# Designing a minibinder against Paenibacillus HesB

The target was the Fe-S cluster assembly protein HesB from Paenibacillus.

Target sequence: MNLAIMEINLGGAVMNLRITETAVSCLKQEWGFTDGDYIRVYVRYASGGSEAYALGILREKPENNDQIIQMSSGGFFIYMKQSDLWFLEERNLTIDAKGEDLLFLIE

Starting binder: QQPLSFEKKAKILAYLKKVLIKMGKEGEVSDLLEEIYDEIEDSDDRDEVKAKVYEIARKHFKDNKPLVKALMQIVFDVLREQ

Computed backbone of the complex, before any changes:
């Protein structure tokens, strides 16, 4: 139930990046992430669906000159690069989970 | 990855131009593409180019999020194919 929330201010737009406790548990138990890991949420190519692109995750540390938004939850550093924010259409992102799958809810 | 070539930058601008003209945005094409070119001409980093194009497109078309998304999909398509 409890959420980690980060408010993003992008040129006058305010958006929230959120992650549920269920998603944190899923990352630890099903995806093998451990404390101190960096988790990048990024735009990936999606085949076979109605959309050409979707969100995914990577274990990846940001580079020195990356323009990022970041939050900490469950011992992780979860971030997106500015290069991927267009996918959110200035809406809120909640990272949730069901079973072993992550869910990316843009609302 | 490979440094971003001038040919790729030119292709991005050409495809953005075509889409903007098709969508009836002819009056904004010259200013938008000039601003984009000025911001990306010296950049070799693909993520930097994506972020810069997004910022400029968002500024010019802030009330038309579907258009901004369509433009960014073009940028991603061009940058992902070699």
């Amino acid at each position: 139930m409890n959420l980690a929330i980060m408010e993003i201010n992008l040129g006058g737009a305010v958006m929230n990046l959120r992650i549920t406790e269920t998603a944190v548990s899923c990352l630890k138990q099903e995806w093998g992430f451990t404390d101190g890991d960096y988790i990048r949420v990024y735009v990936r190519y999606a085949s076979g669906g109605s959309e050409a692109y979707a969100l995914g995750i990577l274990r990846e540390k940001p580079e020195n000159n990356d323009q990022i938004i970041q939050m900490s939850s469950g011992g992780f550093f979860i971030y997106m690069k500015q290069s991927d924010l267009w996918f959110l259409e200035e809406r809120n992102l909640t990272i949730d989970a069901k079973g072993e799958d992550l869910l990316f809810l843009i609302e | 990855q490979q440094p971003l070539s001038f040919e790729k930058k030119a292709k991005i601008l050409a495809y953005l131009k075509k889409v903007l003209i098709k969508m009836g945005k002819e009056g904004e094409v010259s200013d938008l593409l000039e601003e984009i070119y000025d911001e990306i001409e010296d950049s070799d980093d693909r993520d930097e180019v994506k972020a810069k194009v997004y910022e400029i497109a968002r500024k010019h078309f802030k009330d038309n999020k579907p258009l901004v998304k369509a433009l960014m999909q073009i940028v991603f398509d061009v940058l992902r194919e070699q």

All structures and binding outcomes here are computational predictions, and none came from an assay.

## The contacts of helices 3 and 4

The first candidate combined Asp47Thr and Arg80Tyr. Binder Asp47, in helix 3, had formed a salt bridge with target Lys81 and touched Ser83, while binder Arg80, in helix 4, had rested against target Tyr45. The pair was predicted to bind far worse than the starting design, which remained the baseline. No reliable complex emerged. Threonine cannot keep the salt bridge, but either mutation could have been responsible.

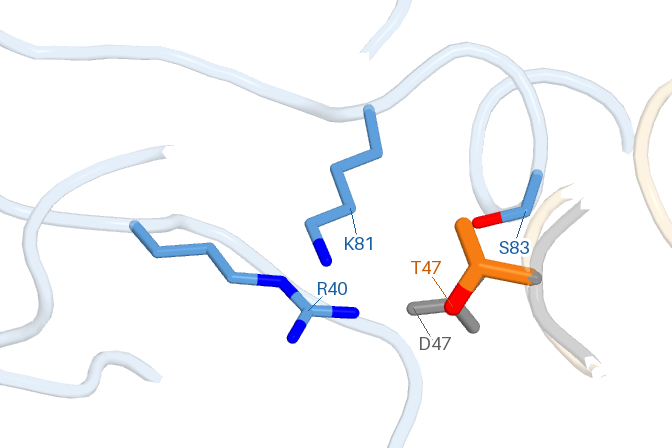
Asp47Thr overlaid on the baseline pose near target Arg40, Lys81 and Ser83, with the old side chain gray, the new one orange and target residues blue. The close-ups each come from a single predicted structure, whose polar contacts are dashed; the text goes by what most predictions agree on, which may be fewer bonds.

Next came Tyr54Trp, Lys69Leu and Phe76Asp. The binder's Tyr54 had contacted target Leu10, Leu85 and Trp86. Its Lys69 had lain along target Trp86 and Phe87 and paired with Glu89, and its Phe76 had met target Val43, Tyr53 and Trp86. Predicted binding was far worse, and the binder could not be placed with confidence. Putting a carboxylate among hydrophobic groups was probably costly, though the enlarged ring and the lost positive charge were also suspects.

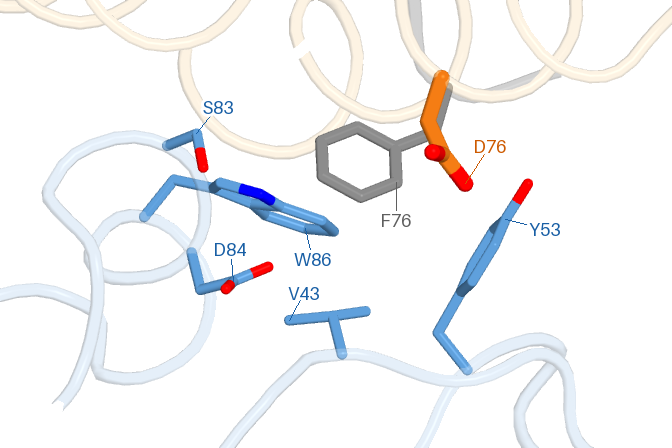
Phe76Asp superimposed on the baseline pose, with target Val43, Tyr53, Ser83, Asp84 and Trp86.

Ser30Asp and Lys50Ile followed. Binder Ser30, in helix 2, had no consistent partner, and Lys50 had leaned on target Ser83. This candidate was predicted to bind better and became the baseline. Asp30 also stayed out of contact, while Ile50 still touched target Ser83. Binder Asp47 gained a hydrogen bond to that serine and Phe76 reached target Tyr45, although Arg58 lost its hydrogen bond to the backbone of target Gly11. A compact, nonpolar side chain may have fitted better than a flexible lysine, but neither mutation was tried alone.

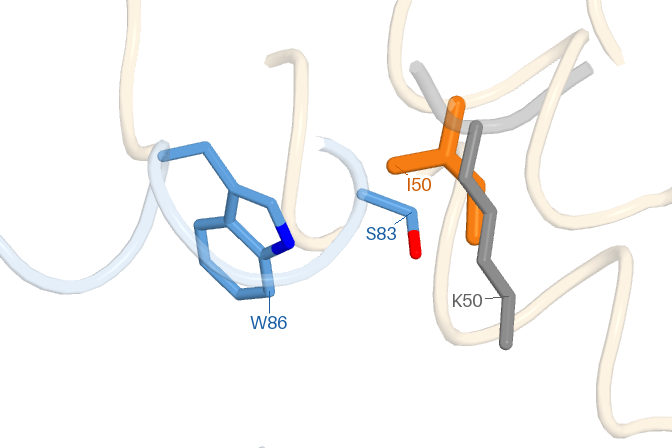
Lys50Ile beside target Ser83 and Trp86.

Another candidate carried Ile50Asn, Arg58Thr and Asp77Ile. Binder Ile50 had touched target Ser83, Arg58 had bonded to the backbone of target Leu10 and paired with Glu90, and Asp77 had hydrogen-bonded to target Tyr45 and Tyr53. The prediction was for far worse binding, with no dependable arrangement of the two proteins. Threonine lacks arginine's reach and charge, and an isoleucine side chain cannot hydrogen-bond, so several losses may have added up.

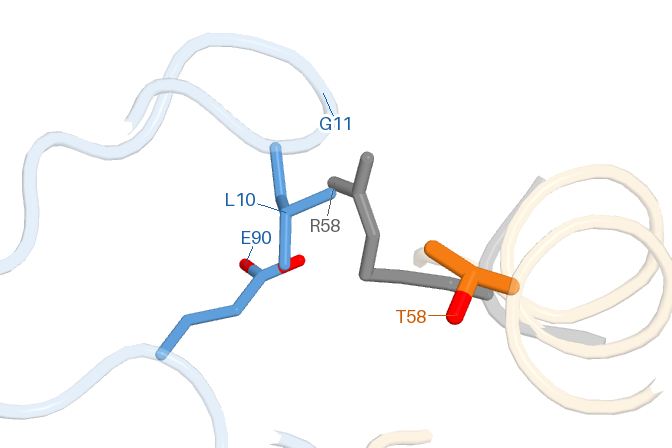
Arg58Thr with target Leu10, Gly11 and Glu90.

## The target's acidic loop and aromatic patch, and binder helix 2

Lys65Leu changed a helix 4 residue that had lain against target Glu90 and formed a salt bridge with it. On its own, this mutation was predicted to bind worse. Leucine still touched the glutamate but could not pair with its charge, a likely cause of the decline. Binder Ala51 also lost contact with target Gln82, and Arg58 no longer nestled against target Glu90.

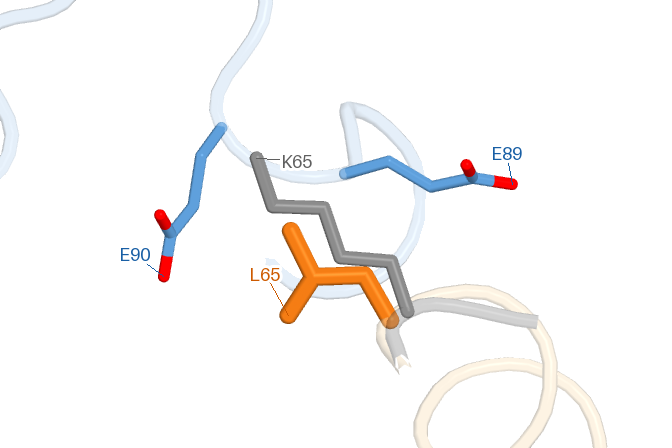
Lys65Leu next to target Glu89 and Glu90.

Glu28Gly altered a helix 2 residue with no regular contact with HesB. Predicted binding was essentially unchanged, and the baseline was kept. Glycine made no lasting contact either, consistent with a position outside the interface.

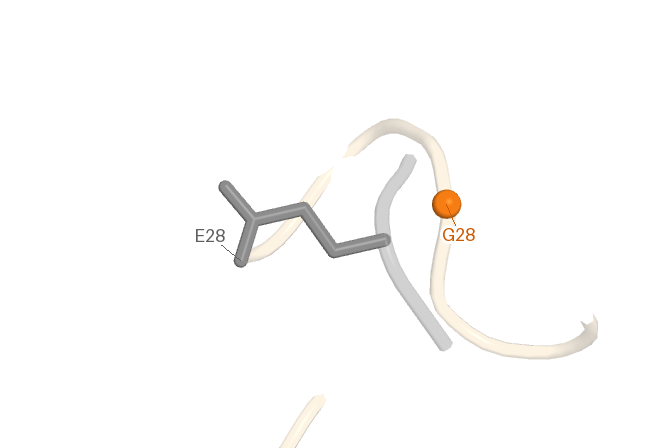
Glu28Gly, with no target residue near enough to be drawn.

Asp47Glu, Tyr54Arg and Phe76Gln were then tried together. Binder Asp47 had engaged target Lys81 and Ser83, Tyr54 had covered target Leu10, Leu85 and Trp86, and Phe76 had sat among target Val43, Tyr45, Tyr53 and Trp86. This version was predicted to bind far worse and gave no trustworthy complex. Trading both rings for polar side chains probably left the target's hydrophobic surface poorly covered, though the longer acid at 47 may have contributed.

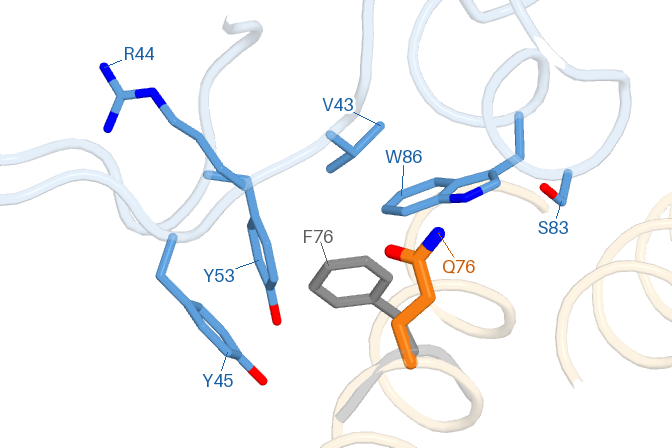
Phe76Gln placed on the baseline pose among target Val43, Arg44, Tyr45, Tyr53, Ser83 and Trp86.

Lys69Asn replaced just the binder lysine that had run along target Trp86 and Phe87 to a salt bridge with Glu89. It was predicted to bind far worse, and its placement was uncertain. Lysine offers a long hydrocarbon stem for the rings and a positive tip for the acid. Asparagine offers neither, and the earlier leucine lacked the charge and some of the reach, so this site probably needed that combination.

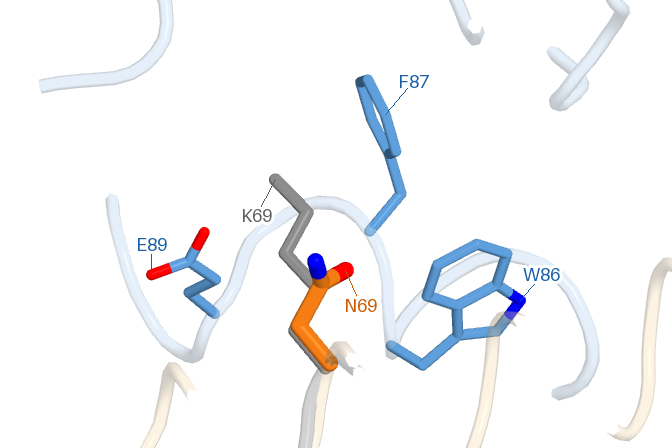
Lys69Asn overlaid on the baseline pose by target Trp86, Phe87 and Glu89.

The next candidate paired Asp38Asn with Lys65Leu. Binder Asp38, in helix 2, had no stable partner, whereas Lys65 had its salt bridge with target Glu90. The two together were predicted to bind worse. Asn38 remained out of contact, and Leu65 touched target Glu89 and Glu90. Binder Asp77 gained a backbone hydrogen bond with target Tyr53 but lost its bond to Tyr45, and Arg58 again fitted less closely against target Glu90. Lys65Leu alone had done much the same, making it the likelier cause.

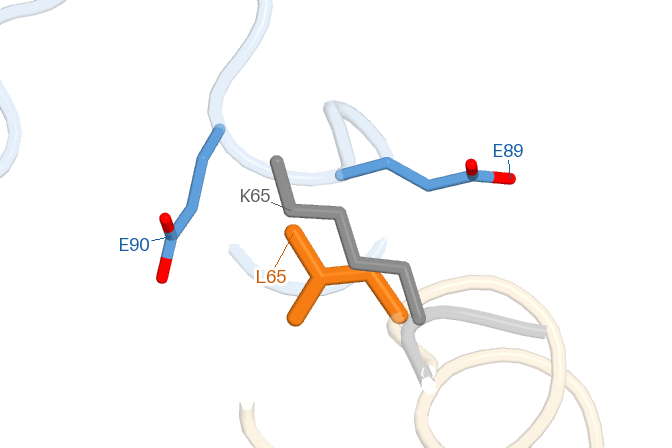
Lys65Leu alongside target Glu89 and Glu90.

Lys65Leu was also combined with Asp77Glu, changing both the binder's lysine partner for target Glu90 and the aspartate bonded to target Tyr45 and Tyr53. Here too the prediction was for worse binding. Glu77 lay against target Tyr53 and hydrogen-bonded to it, but no longer to Tyr45, and binder Gln73 gained a backbone hydrogen bond with target Tyr53. Leu65 touched target Glu90 without a salt bridge, and Arg58 loosened against that glutamate. The longer acid apparently did not offset the leucine's cost.

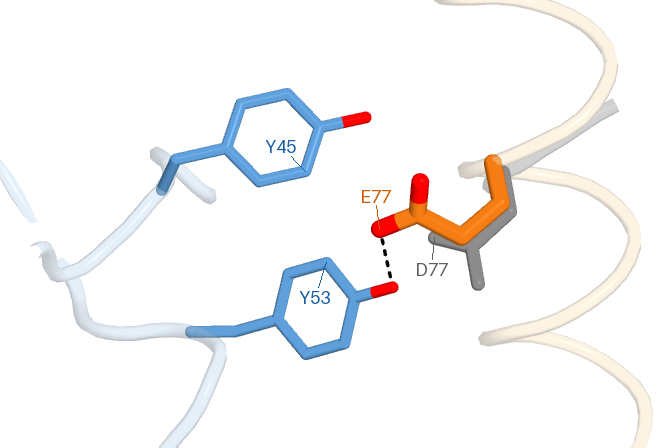
Asp77Glu near target Tyr45 and Tyr53.

## Around target Trp86 and Leu10

Tyr54Glu and Asp77Arg changed the binder ring that had contacted target Leu10, Leu85 and Trp86, along with the acid bonded to target Tyr45 and Tyr53. Far worse binding was predicted, without a convincing complex. Glutamate would bring a charge onto a hydrophobic patch close to target Glu90, and arginine cannot accept hydrogen bonds as aspartate does. Either could explain the result.

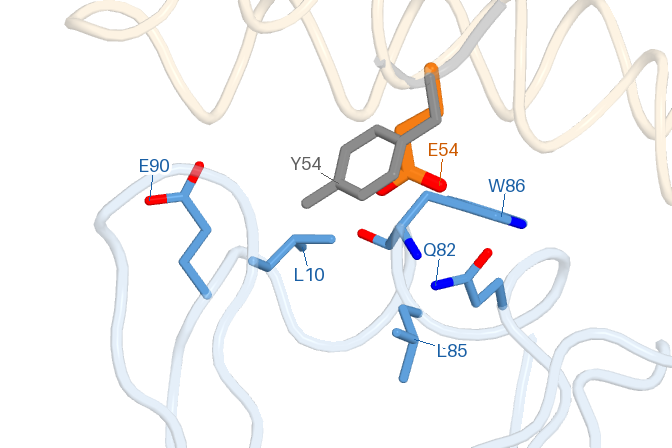
Tyr54Glu superimposed on the baseline pose, with target Leu10, Gln82, Leu85, Trp86 and Glu90.

Met72Tyr replaced a helix 4 methionine that had pressed against target Trp86. This single mutation was predicted to bind far worse, leaving the binder's position unresolved. Methionine is nonpolar and can bend around a tryptophan ring, whereas a rigid tyrosine with a polar tip may not have fitted the space.

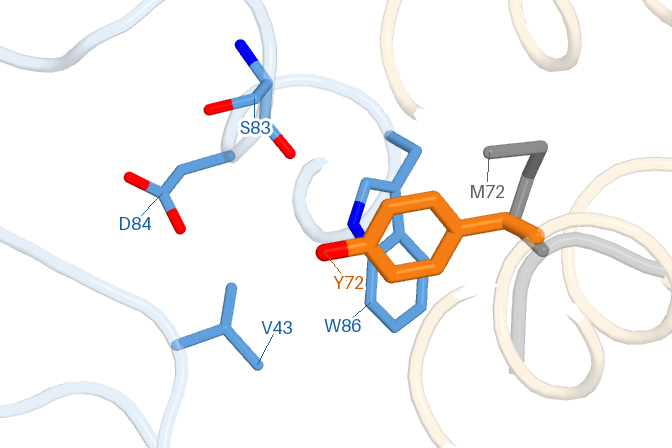
Met72Tyr set on the baseline pose near target Val43, Ser83, Asp84 and Trp86.

Glu55Arg reversed the charge of a helix 3 residue that had only grazed target Leu10. The candidate was predicted to bind far worse. Arg55 found no lasting partner, and binder Tyr54 lost its contact with target Leu10. Those small shifts do not explain so large a drop. One possibility is that the glutamate had steadied the binder's own Arg58, about a helical turn away, which an arginine would repel.

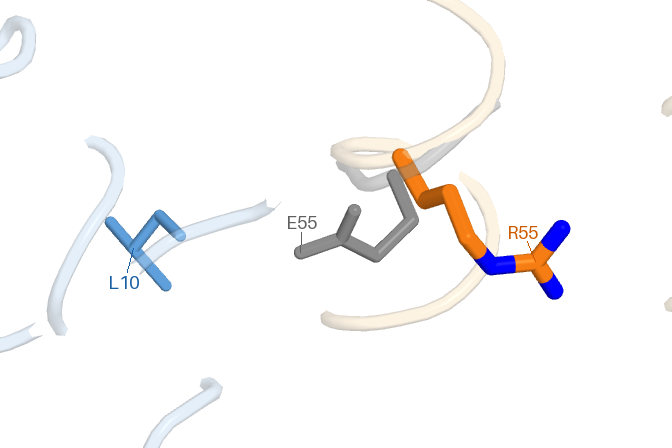
Glu55Arg beside target Leu10.

## From target Gln82 and Glu90 to Tyr53

Ala51Leu, Lys62Arg and Lys65Leu came as a set. Binder Ala51 had touched target Gln82, the loop residue Lys62 had no consistent contact, and Lys65 had paired with target Glu90. This candidate was predicted to bind better, and all three mutations entered the baseline.

Leu51 kept the contact with target Gln82, Leu65 touched target Glu89 and Glu90, and Arg62 had no firm partner in this model. Binder Asp77 gained a backbone hydrogen bond with target Tyr53. However, Asp47 came close to the like-charged target Asp66, Arg58 fitted less snugly against target Leu10 and Glu90, and Phe76 left target Tyr45. Since Lys65Leu had been unfavorable alone, the gain presumably depended on one or both companions. Leu51 may have filled more space, or Arg62 may have supplied a useful charge near the acidic loop.

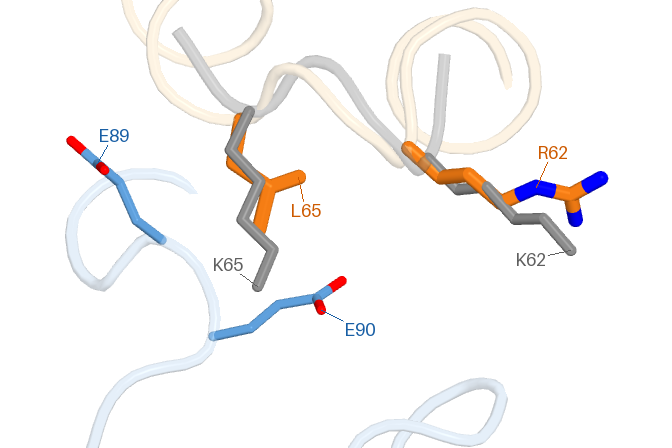
Lys65Leu and Lys62Arg with target Glu89 and Glu90.

Met72Gln and Phe76Trp changed two neighbors on helix 4. Both had contacted target Trp86, and the phenylalanine had also met target Val43 and Tyr53. The result was far worse predicted binding and no credible docking arrangement. Glutamine is roughly methionine's size but polar, and tryptophan is bulkier than phenylalanine, so either might have upset a close hydrophobic fit.

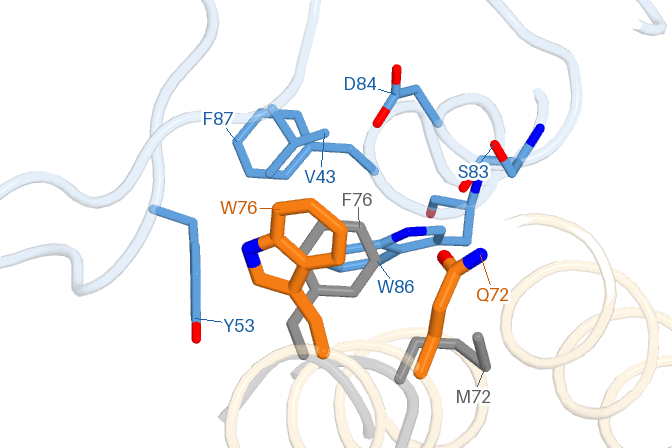
Phe76Trp and Met72Gln overlaid on the baseline pose among target Val43, Tyr53, Ser83, Asp84, Trp86 and Phe87.

Gln73Ile replaced a binder glutamine that had lain against target Tyr53 and Trp86. It was predicted to bind better and was carried forward. Isoleucine touched the same rings, so the gain probably came from presenting them with a hydrocarbon surface in place of a polar amide.

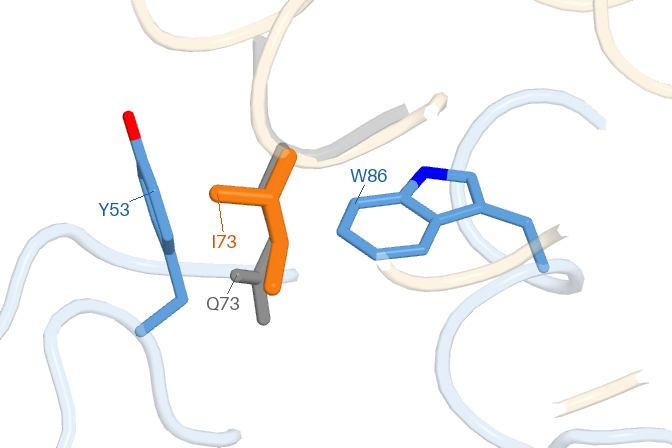
Gln73Ile against target Tyr53 and Trp86.

## What HesB wants from a binder

That candidate was the best overall, carrying Ser30Asp, Lys50Ile, Ala51Leu, Lys62Arg, Lys65Leu and Gln73Ile. It was predicted to bind far better than the starting design, through a confidently modelled interface in which binder Arg62 now formed a salt bridge with target Glu90.

Final binder: QQPLSFEKKAKILAYLKKVLIKMGKEGEVDDLLEEIYDEIEDSDDRDEVILKVYEIARKHFRDNLPLVKALMIIVFDVLREQ

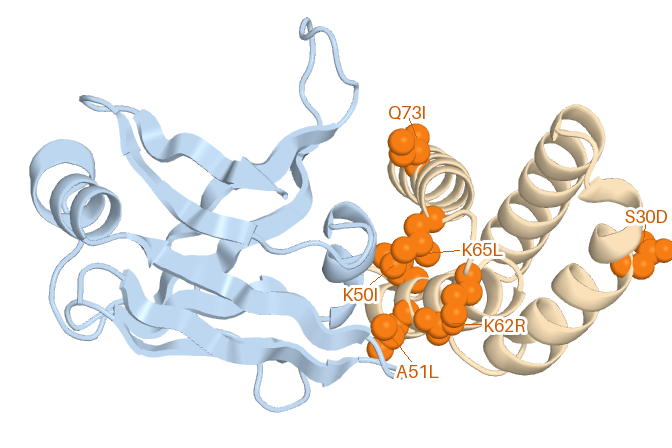
The whole final complex, with the target pale blue, the binder pale orange and side chains that differ from the start as orange spheres.

The predictions favor a close hydrophobic fit around target Trp86 and the nearby Val43, Tyr53 and Leu85, supplied by binder Tyr54, Met72, Ile73 and Phe76. Single mutations support a flexible, nonpolar residue at 72 and a hydrophobic one at 73. The evidence for Tyr54 and Phe76, and for Ile50 and Leu51 against target Ser83 and Gln82, comes only from combined changes.

Around that core, the predictions favor long, positive side chains facing the target's acidic loop: Lys69 for target Glu89, and Arg58 and Arg62 for target Glu90. The best design also kept Asp47 for target Lys81 and Ser83, and Asp77 and Arg80 by the target's tyrosines.

The predictions argue against charged, polar or bulkier replacements in the core, a short neutral residue at 69, and arginine at 55. Leucine at 65 is best avoided unless it comes with Leu51 and Arg62, the only setting in which it was part of a predicted gain.